Target (putative endodeoxyribonuclease, from viral metagenome; possibly one domain of it): MRWTEQEWEDYAEGLRQARIRVERQRGMLIVIFGRPIAKKRPRFVRRGKFVSTYNCQETEEGRWLWEAKGQIHEMLTGPITMKCNFFFARPKSHFGTGKNHNKLKSSAPTFHTQTPDIDNLQKFVKDCLNGIAYKDDCQIIYVEASKMWAEADERTEIILM
Starting design (a minibinder of 67 residues): MEIKWRRVRVTNPVGVTQEAEVPESLVKDEESLLELSRSDDPDALVLRLPDGTEKPSPVRYLRIEIL

This is the structural model for those sequences.
């Protein structure tokens, strides 16, 4: 689904206001744009008798870290509450065809129940922010996570308190 | 033919500003770069990051400044 200029501006303003709210409570809002990344596990790829590991995430992880570092100005000390929201773009099969290509089908799923698994998504975030937003992810004593279809851009929203 | 890169400062929707580079061939003015970042083509705006990685950026920027 494509945004109008006004819809995009409203979305961006909402994010900036959310950041202000979180920072007022001494927390941190980090928003990484792009498809959410799950913690990579070496996977088998069978090609005849041979198994190979395919790892295509390395450059995406670099961009993720670049964006994250731009939004982090200090390390949090003490116990941390982490909230993660993961937003995935809907596939074309969720939308109509022809003149209806921008309209969501009535049969389109409400909830994102496909891979990646939510625990792998939150593990990636914890690991990447380790040494950047906090010294050690053992400081995290509470985690909330959600995985959903994006009404906006694909992104990962992270609130640390 | 090698790609020449132009330094830019990009501001994401959260209001955070970072430096990167864009191909010189894409540079007309700041508004045209901004329009590329917001286009329907997810590969329209390519950034080179400080580590040398070249990737299409998925970000619809609030502002792009040519340095």
């Amino acid at each position: 689904m494509r945004w109008t200029e006004q819809e995009w501006e409203d979305y961006a303003e909402g994010l900036r206001q959310a950041r202000i709210r979180v920072e007022r409570q001494r927390g941190m809002l980090i928003v990484i744009f792009g498809r959410p990344i799950a913690k990579k596990r070496p996977r088998f790829v069978r090609r005849g008798k041979f198994v190979s590991t395919y790892n295509c995430q390395e450059t995406e992880e670099g961009r993720w870290l670049w964006e994250a570092k731009g939004q982090i100005h200090e390390m949090l000390t003490g116990p941390i509450t982490m909230k993660c929201n993961f937003f995935f773009a809907r596939p074309k099969s969720h939308f109509g065809t022809g003149k209806n290509h921008n309209k969501l089908k009535s049969s389109a799923p409400t909830f994102h129940t496909q891979t990646p698994d939510i625990d792998n998504l939150q593990k990636f975030v914890k690991d990447c922010l380790n040494g950047i937003a906090y010294k050690d992810d053992c400081q995290i004593i509470y985690v909330e996570a959600s995985k959903m279809w994006a009404e906006a851009d694909e992104r990962t929203e992270i609130i640390l308190m | 033919m090698e790609i020449k890169w132009r330094r830019v400062r990009v501001t994401n929707p959260v209001g955070v500003t970072q430096e990167a580079e864009v191909p010189e061939s894409l540079v007309k003015d700041e508004e045209s770069l901004l329009e590329l970042s917001r286009s329907d083509d997810p590969d329209a705006l390519v950034l080179r990051l400080p580590d040398g990685t070249e990737k299409p950026s998925p970000v619809r920027y609030l502002r792009i400044e040519i340095l």

Every structure and every change in binding described here is a computational model's prediction, not an observation.

## Trial 1: positions 12 and 59

Q: Take the starting design as the parent and make two mutations, N to Y at position 12 in a strand and V to T at position 59 in a loop. Is this variant predicted to bind the target more strongly?

A: No, it is predicted to bind much more weakly, so the parent stays. In the parent, the binder's N12 only grazes the target's Q71, while V59 rests against the target's F33. In the variant, the model finds no reliable placement for either new side chain. Threonine is more polar than valine, which may suit an aromatic neighbor less well, but the two mutations come together and neither can be blamed alone.

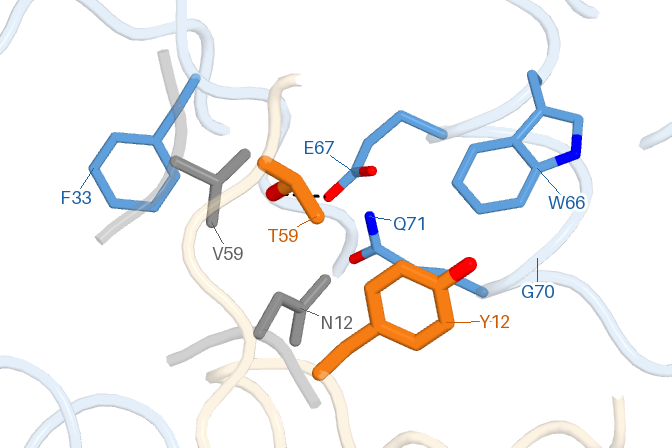
N to Y at position 12 and V to T at position 59, with old side chains in gray, new ones in orange, and target residues including F33, W66 and Q71 in blue. Dashes in these pictures mark polar contacts in a single prediction; the text goes by what most predictions agree on, which may be fewer bonds.

## Trial 2: position 14

Q: I would like to ask, if you don't mind, whether V to L at position 14, in a loop, is bad news for the predicted binding.

A: No, it's good news: binding is predicted to improve, and this variant becomes the parent. Both V14 and L14 sit against the target's L15, R19 and V31, and both make a backbone hydrogen bond to R19. Leucine is the larger hydrophobic side chain, so it probably fills this greasy spot better. Elsewhere, the binder's R60 gains contact with the target's R2 and a hydrogen bond to the backbone of W3.

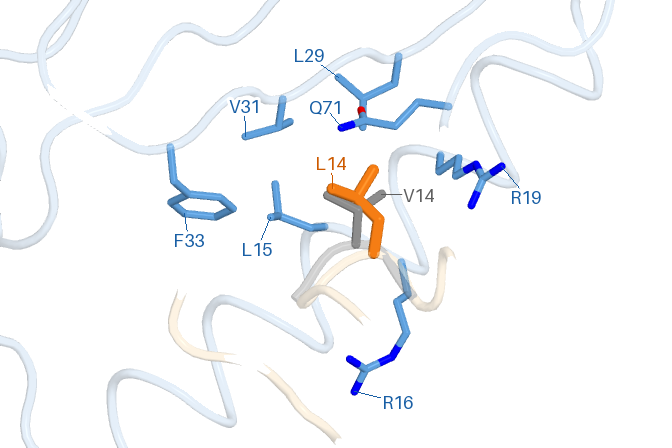
V to L at position 14, beside the target's L15, R19 and V31.

## Trial 3: position 58

Q: I only have budget for variants that are predicted to improve binding. Does P to V at position 58, in a loop, qualify?

A: It doesn't; predicted binding goes down, and the parent stays. P58 touches the target's F33, G34 and R63. V58 keeps G34 and R63 but loses F33, and the binder's R60 gives up its hydrogen bond to the backbone of W3. The binder's N12 picks up F33 instead. The likely reason is that this swap does not make up for the lost contacts.

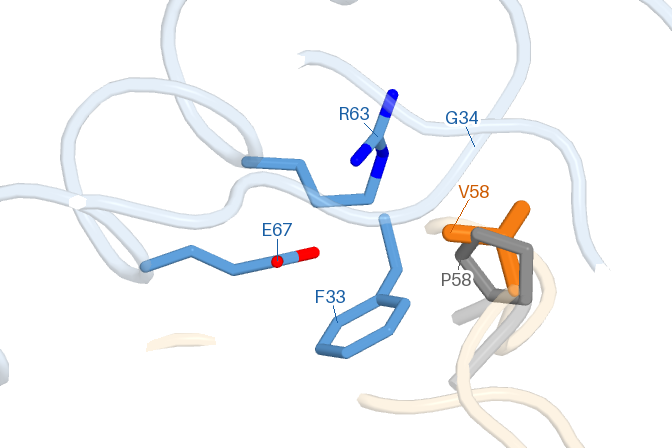
P to V at position 58, near the target's F33, G34 and R63.

## Trial 4: positions 16 and 49

Q: Two strand residues change together, V to I at position 16 and L to Y at position 49. Is this variant predicted to bind more strongly?

A: No, its predicted binding is comparable, and the parent is kept. I16 still lies against the target's G70 and Q71 and now reaches R19 as well. Y49 holds the same two partners as L49, R63 and W66. The binder's V10 gains W66, while R60 loses R2 and its hydrogen bond to the backbone of W3. Gains and losses may simply cancel.

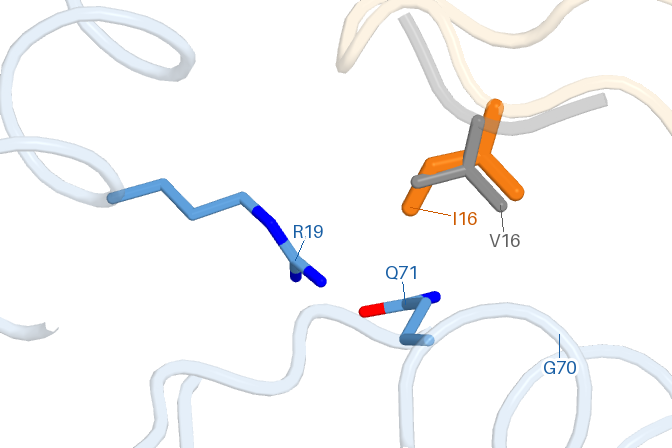
V to I at position 16, facing the target's R19, G70 and Q71.

## Trial 5: position 20

Q: Would A to F at position 20, in a strand, be bad news for the predicted binding?

A: Yes, it's bad news: binding is predicted to fall sharply, and the parent stays. A20 is a small residue lying against the target's large aromatic W66. With F20, the model no longer gives a trustworthy arrangement of the two proteins. Phenylalanine can be a good partner for tryptophan, so the problem is more likely its size: this spot may have no room for it.

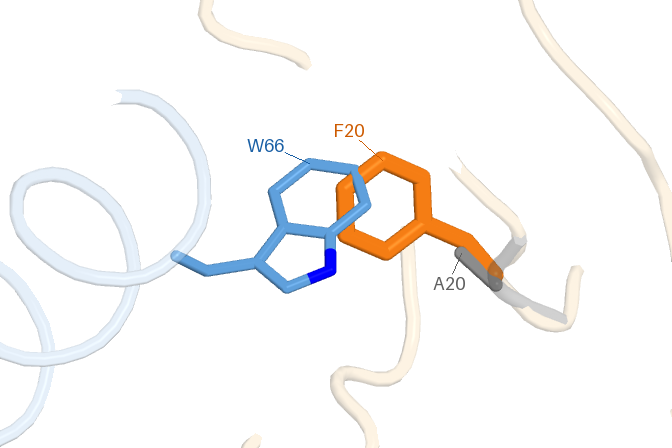
A to F at position 20, laid onto the earlier design's pose beside the target's W66.

## Trial 6: position 60

Q: The budget still covers only predicted improvements. Does R to Y at position 60, in a loop, qualify?

A: It doesn't; predicted binding drops a great deal, and the parent remains. R60 does several jobs at once. It forms a salt bridge with the target's D153, hydrogen-bonds to the backbone of W3, and lies against W8 and R2, although R2 carries the same charge. The model cannot place Y60 with any confidence. Tyrosine has no positive charge to offer D153, which is a probable part of the cost.

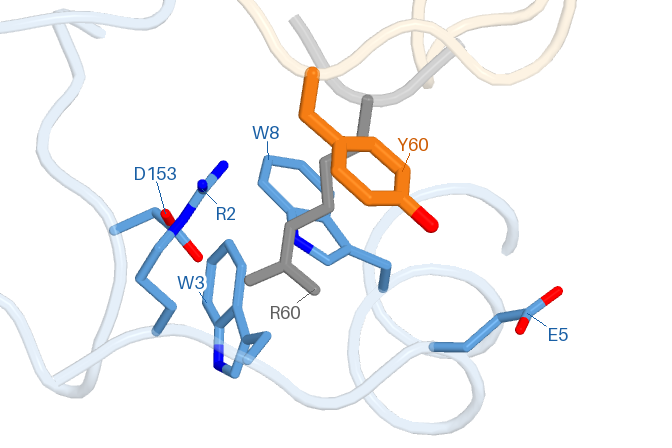
R to Y at position 60, among the target's W3, W8 and D153.

## Trial 7: position 61

Q: One step along the same loop, Y to V at position 61. Is this variant predicted to bind more strongly?

A: No, it is predicted to bind far more weakly, and the parent is retained. That is striking, because Y61 makes only slight contact with the target's W8 and W66. With V61, the predicted complex loses its definition. So few contacts cannot explain so large a drop. Perhaps the tyrosine matters more to the binder's own shape, but the contacts do not show that.

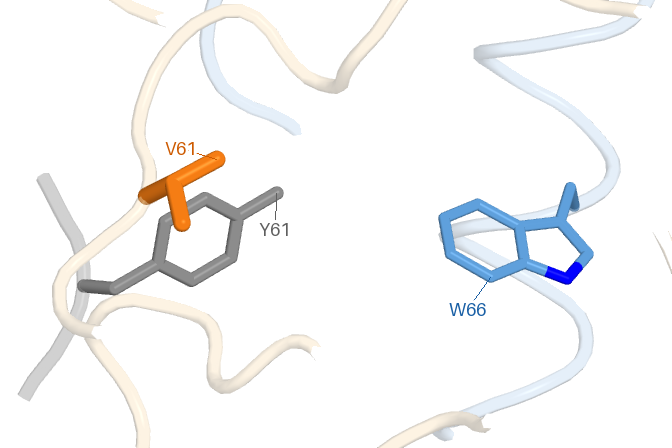
Y to V at position 61, near the target's W66.

## Trial 8: position 58 again

Q: May I ask whether P to L at position 58 is bad news for the predicted binding?

A: Yes, it's bad news, and by a wide margin; the parent stays. Like V58 before it, L58 keeps the target's G34 and R63 but loses F33. More goes missing elsewhere: the binder's R38 loses W8, and R60 loses R2 and the backbone of W3. R60 does gain contact with D153, and K55 gains a hydrogen bond to the backbone of T59. Leucine is bulkier than valine, which may be why the disturbance spreads further.

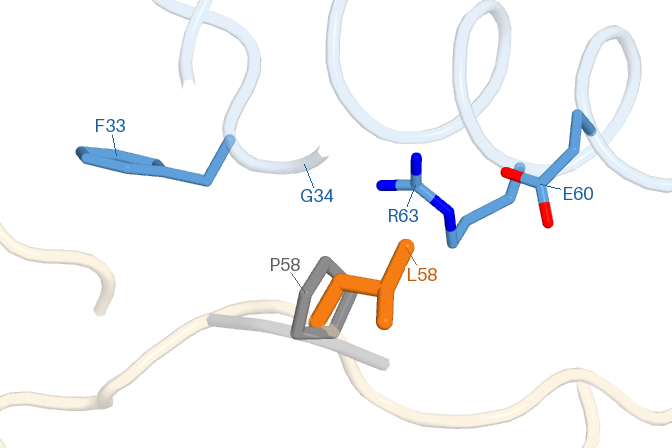
P to L at position 58, near the target's F33, G34, E60 and R63.

## Trial 9: positions 37 and 62

Q: Here S to Y at position 37, in the helix, is joined by L to T at position 62, in a strand. Does this pair qualify as a predicted improvement?

A: It doesn't; predicted binding goes down steeply, and the parent holds. S37 hardly meets the target's R2, and Y37 finds no lasting partner. L62 lies against W8, whereas T62 only brushes A12. The binder's R38 also loses W8, and R60 moves away from R2. Threonine is probably too short and too polar to replace leucine against a tryptophan, but the mutations are not separated here.

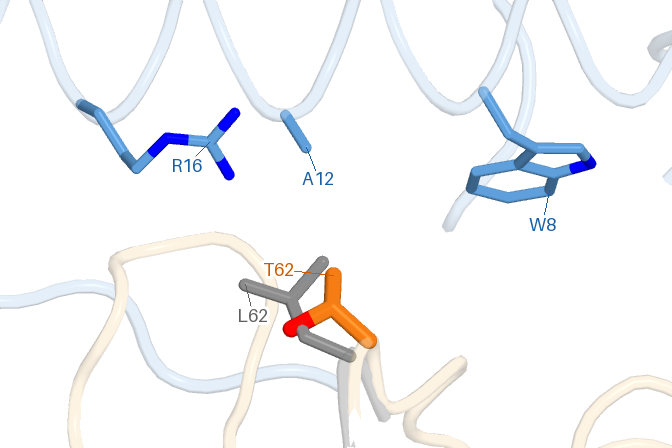
L to T at position 62, near the target's W8, A12 and R16.

## Trial 10: position 38

Q: Is the variant with R to Q at position 38, in the helix, predicted to bind more strongly?

A: No, it is predicted to bind much more weakly, and the parent stays. R38 forms a salt bridge with the target's E5 and lies against W8. Q38 has only faint contact with E5 and R2, and the binder's L62 loses W8 too. Glutamine is polar but uncharged, so it cannot form the salt bridge, which is the likeliest reason for the loss.

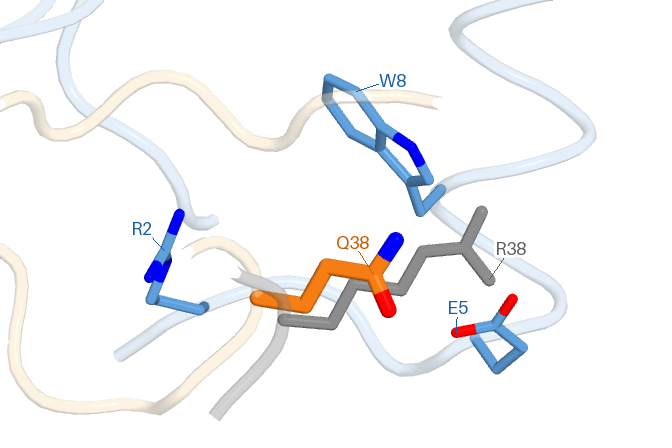
R to Q at position 38, near the target's R2, E5 and W8.

## Trial 11: positions 55 and 58

Q: Now P to V at position 58 is paired with K to A at position 55, in a strand. Is the pair bad news for the predicted binding?

A: No, it's good news: binding is predicted to improve, and this variant becomes the parent. K55 has a salt bridge with the target's E60 and also touches T59. A55 gives up both and lies against R63. V58 this time keeps F33 along with G34 and R63, and the binder's V10 gains W66. On this same parent, V58 alone is predicted to be worse, so A55 makes the difference in this pairing, perhaps because a smaller neighbor lets V58 settle. K to A by itself is untested.

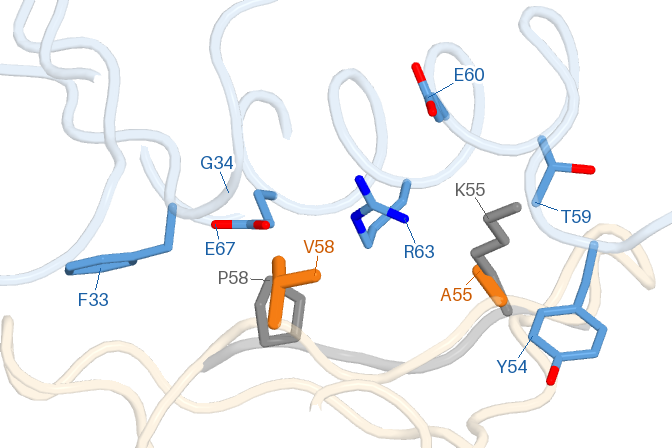
K to A at position 55 and P to V at position 58, near the target's F33, T59, E60 and R63.

## Trial 12: position 18

Q: Does Q to Y at position 18, in a strand, earn a place in a budget reserved for predicted improvements?

A: It doesn't; predicted binding falls heavily, and the parent is unchanged. Q18 hydrogen-bonds through its side chain to the backbone of the target's W66, and touches W66 and G70. For Y18 the model offers no dependable position. Tyrosine can also hydrogen-bond, so polarity alone is a poor explanation; its greater bulk is the more likely trouble.

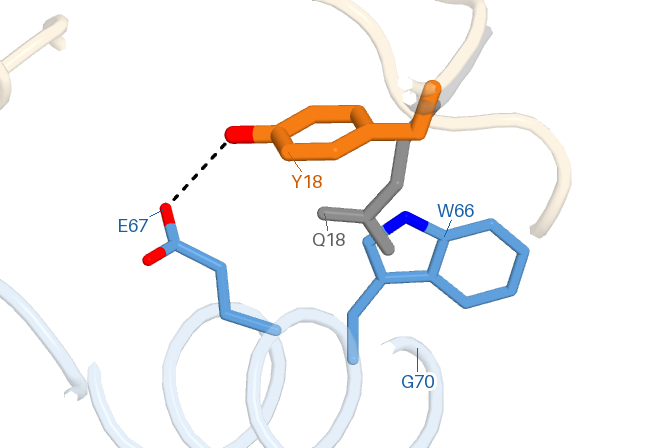
Q to Y at position 18, near the target's W66, E67 and G70.

## Trial 13: positions 50 and 60

Q: Two loop residues change, P to K at position 50 and R to N at position 60. Is this variant predicted to bind more strongly?

A: No, it is predicted to bind far more weakly, so the parent stays. P50 lies against the target's W66, but K50 has no stable contact. N60 still touches W8 and trades the salt bridge with D153 for a hydrogen bond. The binder's N12 gains F33 while V58 loses it. An uncharged asparagine probably holds D153 less firmly than arginine does, but how much each mutation costs remains unknown.

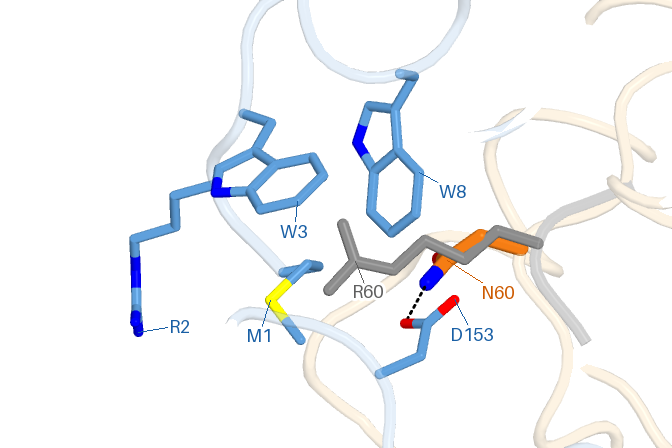
R to N at position 60, near the target's W3, W8 and D153.

## Trial 14: position 40

Q: If you don't mind my asking, is D to N at position 40, in a loop, bad news for the predicted binding?

A: Neither good nor bad: predicted binding is about the same, and the parent is kept. D40 and N40 both make only marginal contact with the target's R2. The binder's N12 gains F33, with no visible benefit. Removing a negative charge beside an arginine might be expected to hurt, but contact this slight probably contributes little.

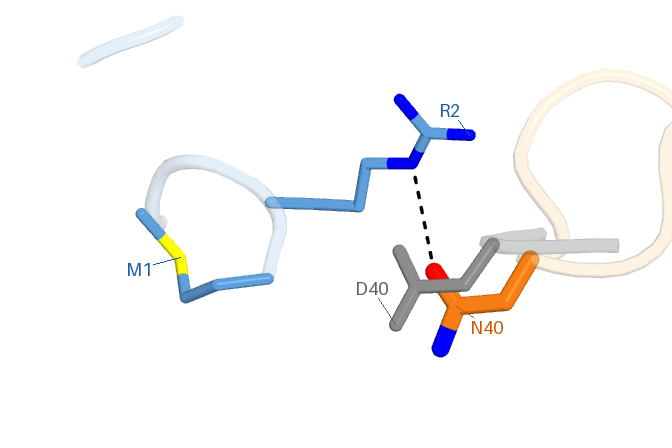
D to N at position 40, near the target's M1 and R2.

## Trial 15: positions 13 and 14

Q: P to K at position 13 and L to R at position 14 put two positive charges side by side in a loop. Do they qualify as a predicted improvement?

A: They don't; predicted binding drops severely, and the parent stays. P13 lies against the target's W8, A12 and F33 and makes a backbone hydrogen bond to R16. L14 nestles against L15, R19 and V31. With both mutations, the model cannot say where this loop sits. Charged side chains are a poor match for so hydrophobic a surface, and R16 and R19 would probably repel them. The pair is not split, so the blame is shared.

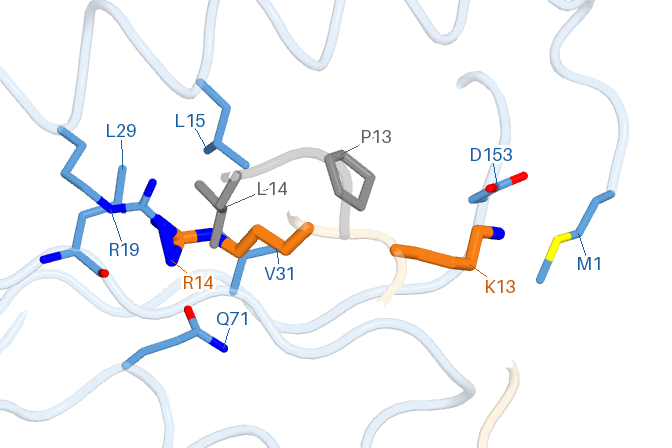
P to K at position 13 and L to R at position 14, near the target's L15, R19 and V31.

## Trial 16: position 14 again

Q: Is the variant with L to M at position 14 predicted to bind more strongly?

A: No, its predicted binding is comparable, and the parent remains. M14 keeps the target's L15, R19 and V31 and adds L29 and F33. The binder's N12 gains F33 and L62 gains A12, but P13 loses W8, A55 loses R63 and V58 loses F33. Methionine is also hydrophobic and similar in size to leucine, which fits an even result.

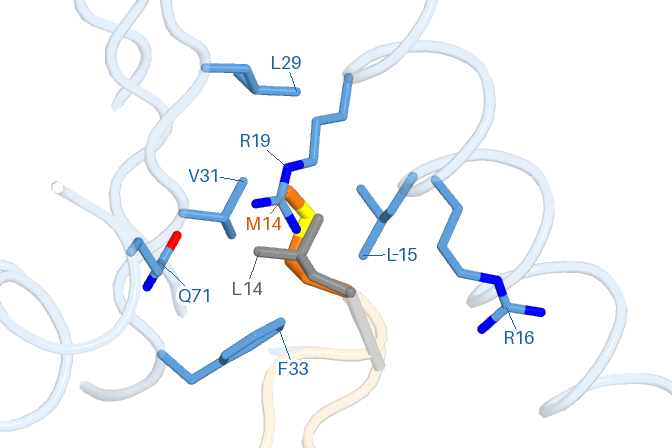
L to M at position 14, among the target's L15, R19, L29, V31 and F33.

## Trial 17: position 62 again

Q: Would L to R at position 62 be bad news for the predicted binding?

A: No, it's good news: binding is predicted to improve, and this variant becomes the parent. R62 still lies against the target's W8, as L62 does, even though it comes near the like-charged R16. The binder's N12 gains F33, and R60 gains W3. Arginine's long side chain can probably cover a tryptophan much as leucine does. Why it should do better is not clear from the contacts.

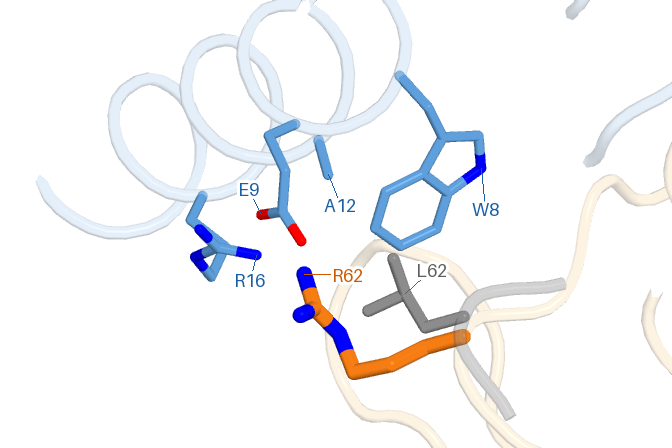
L to R at position 62, near the target's W8, E9, A12 and R16.

## The final design

The last parent is the best design overall. It carries V14L, K55A, P58V and L62R, and is predicted to bind far more strongly than the starting design.

Final design: MEIKWRRVRVTNPLGVTQEAEVPESLVKDEESLLELSRSDDPDALVLRLPDGTEAPSVVRYRRIEIL

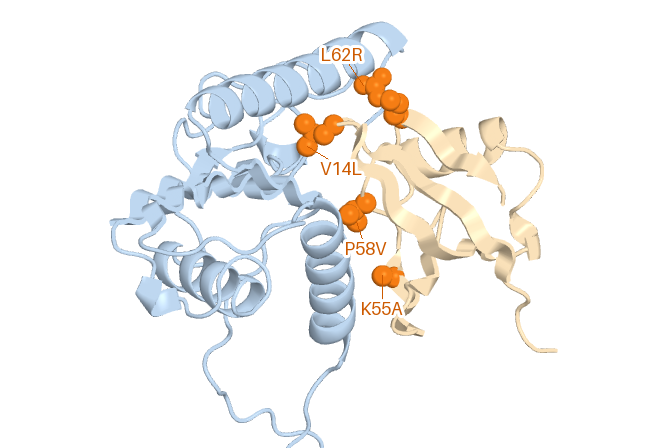
The whole final complex, with the target in pale blue, the binder in pale orange, and the side chains that differ from the start as orange spheres.

## What this target wants from a binder

Q: What do the predictions favor?

A: They favor a hydrophobic side chain at position 14, against the target's L15, R19 and V31. Leucine is predicted to beat valine, methionine matches leucine, and arginine fails alongside a lysine at 13.

They favor arginine at 38 and 60, where salt bridges reach E5 and D153. Glutamine at 38 and tyrosine at 60 are each predicted to be costly, and asparagine at 60 fails in company with a mutation at 50.

Along W66, they favor keeping glutamine at 18 and alanine at 20, and avoiding larger aromatics at both. Position 49 seems more tolerant, since tyrosine there is neutral when paired with isoleucine at 16.

Position 58 depends on its neighbor. Valine helps beside alanine at 55 but not beside lysine, and leucine beside lysine is worse still. Contact with F33 is worth watching here.

Position 62 needs a side chain that covers W8. Leucine and arginine both do, with arginine predicted to be better; threonine, tested with a second mutation, does not.

Finally, keep tyrosine at 61 despite its few contacts, and expect little from swapping aspartate for asparagine at 40.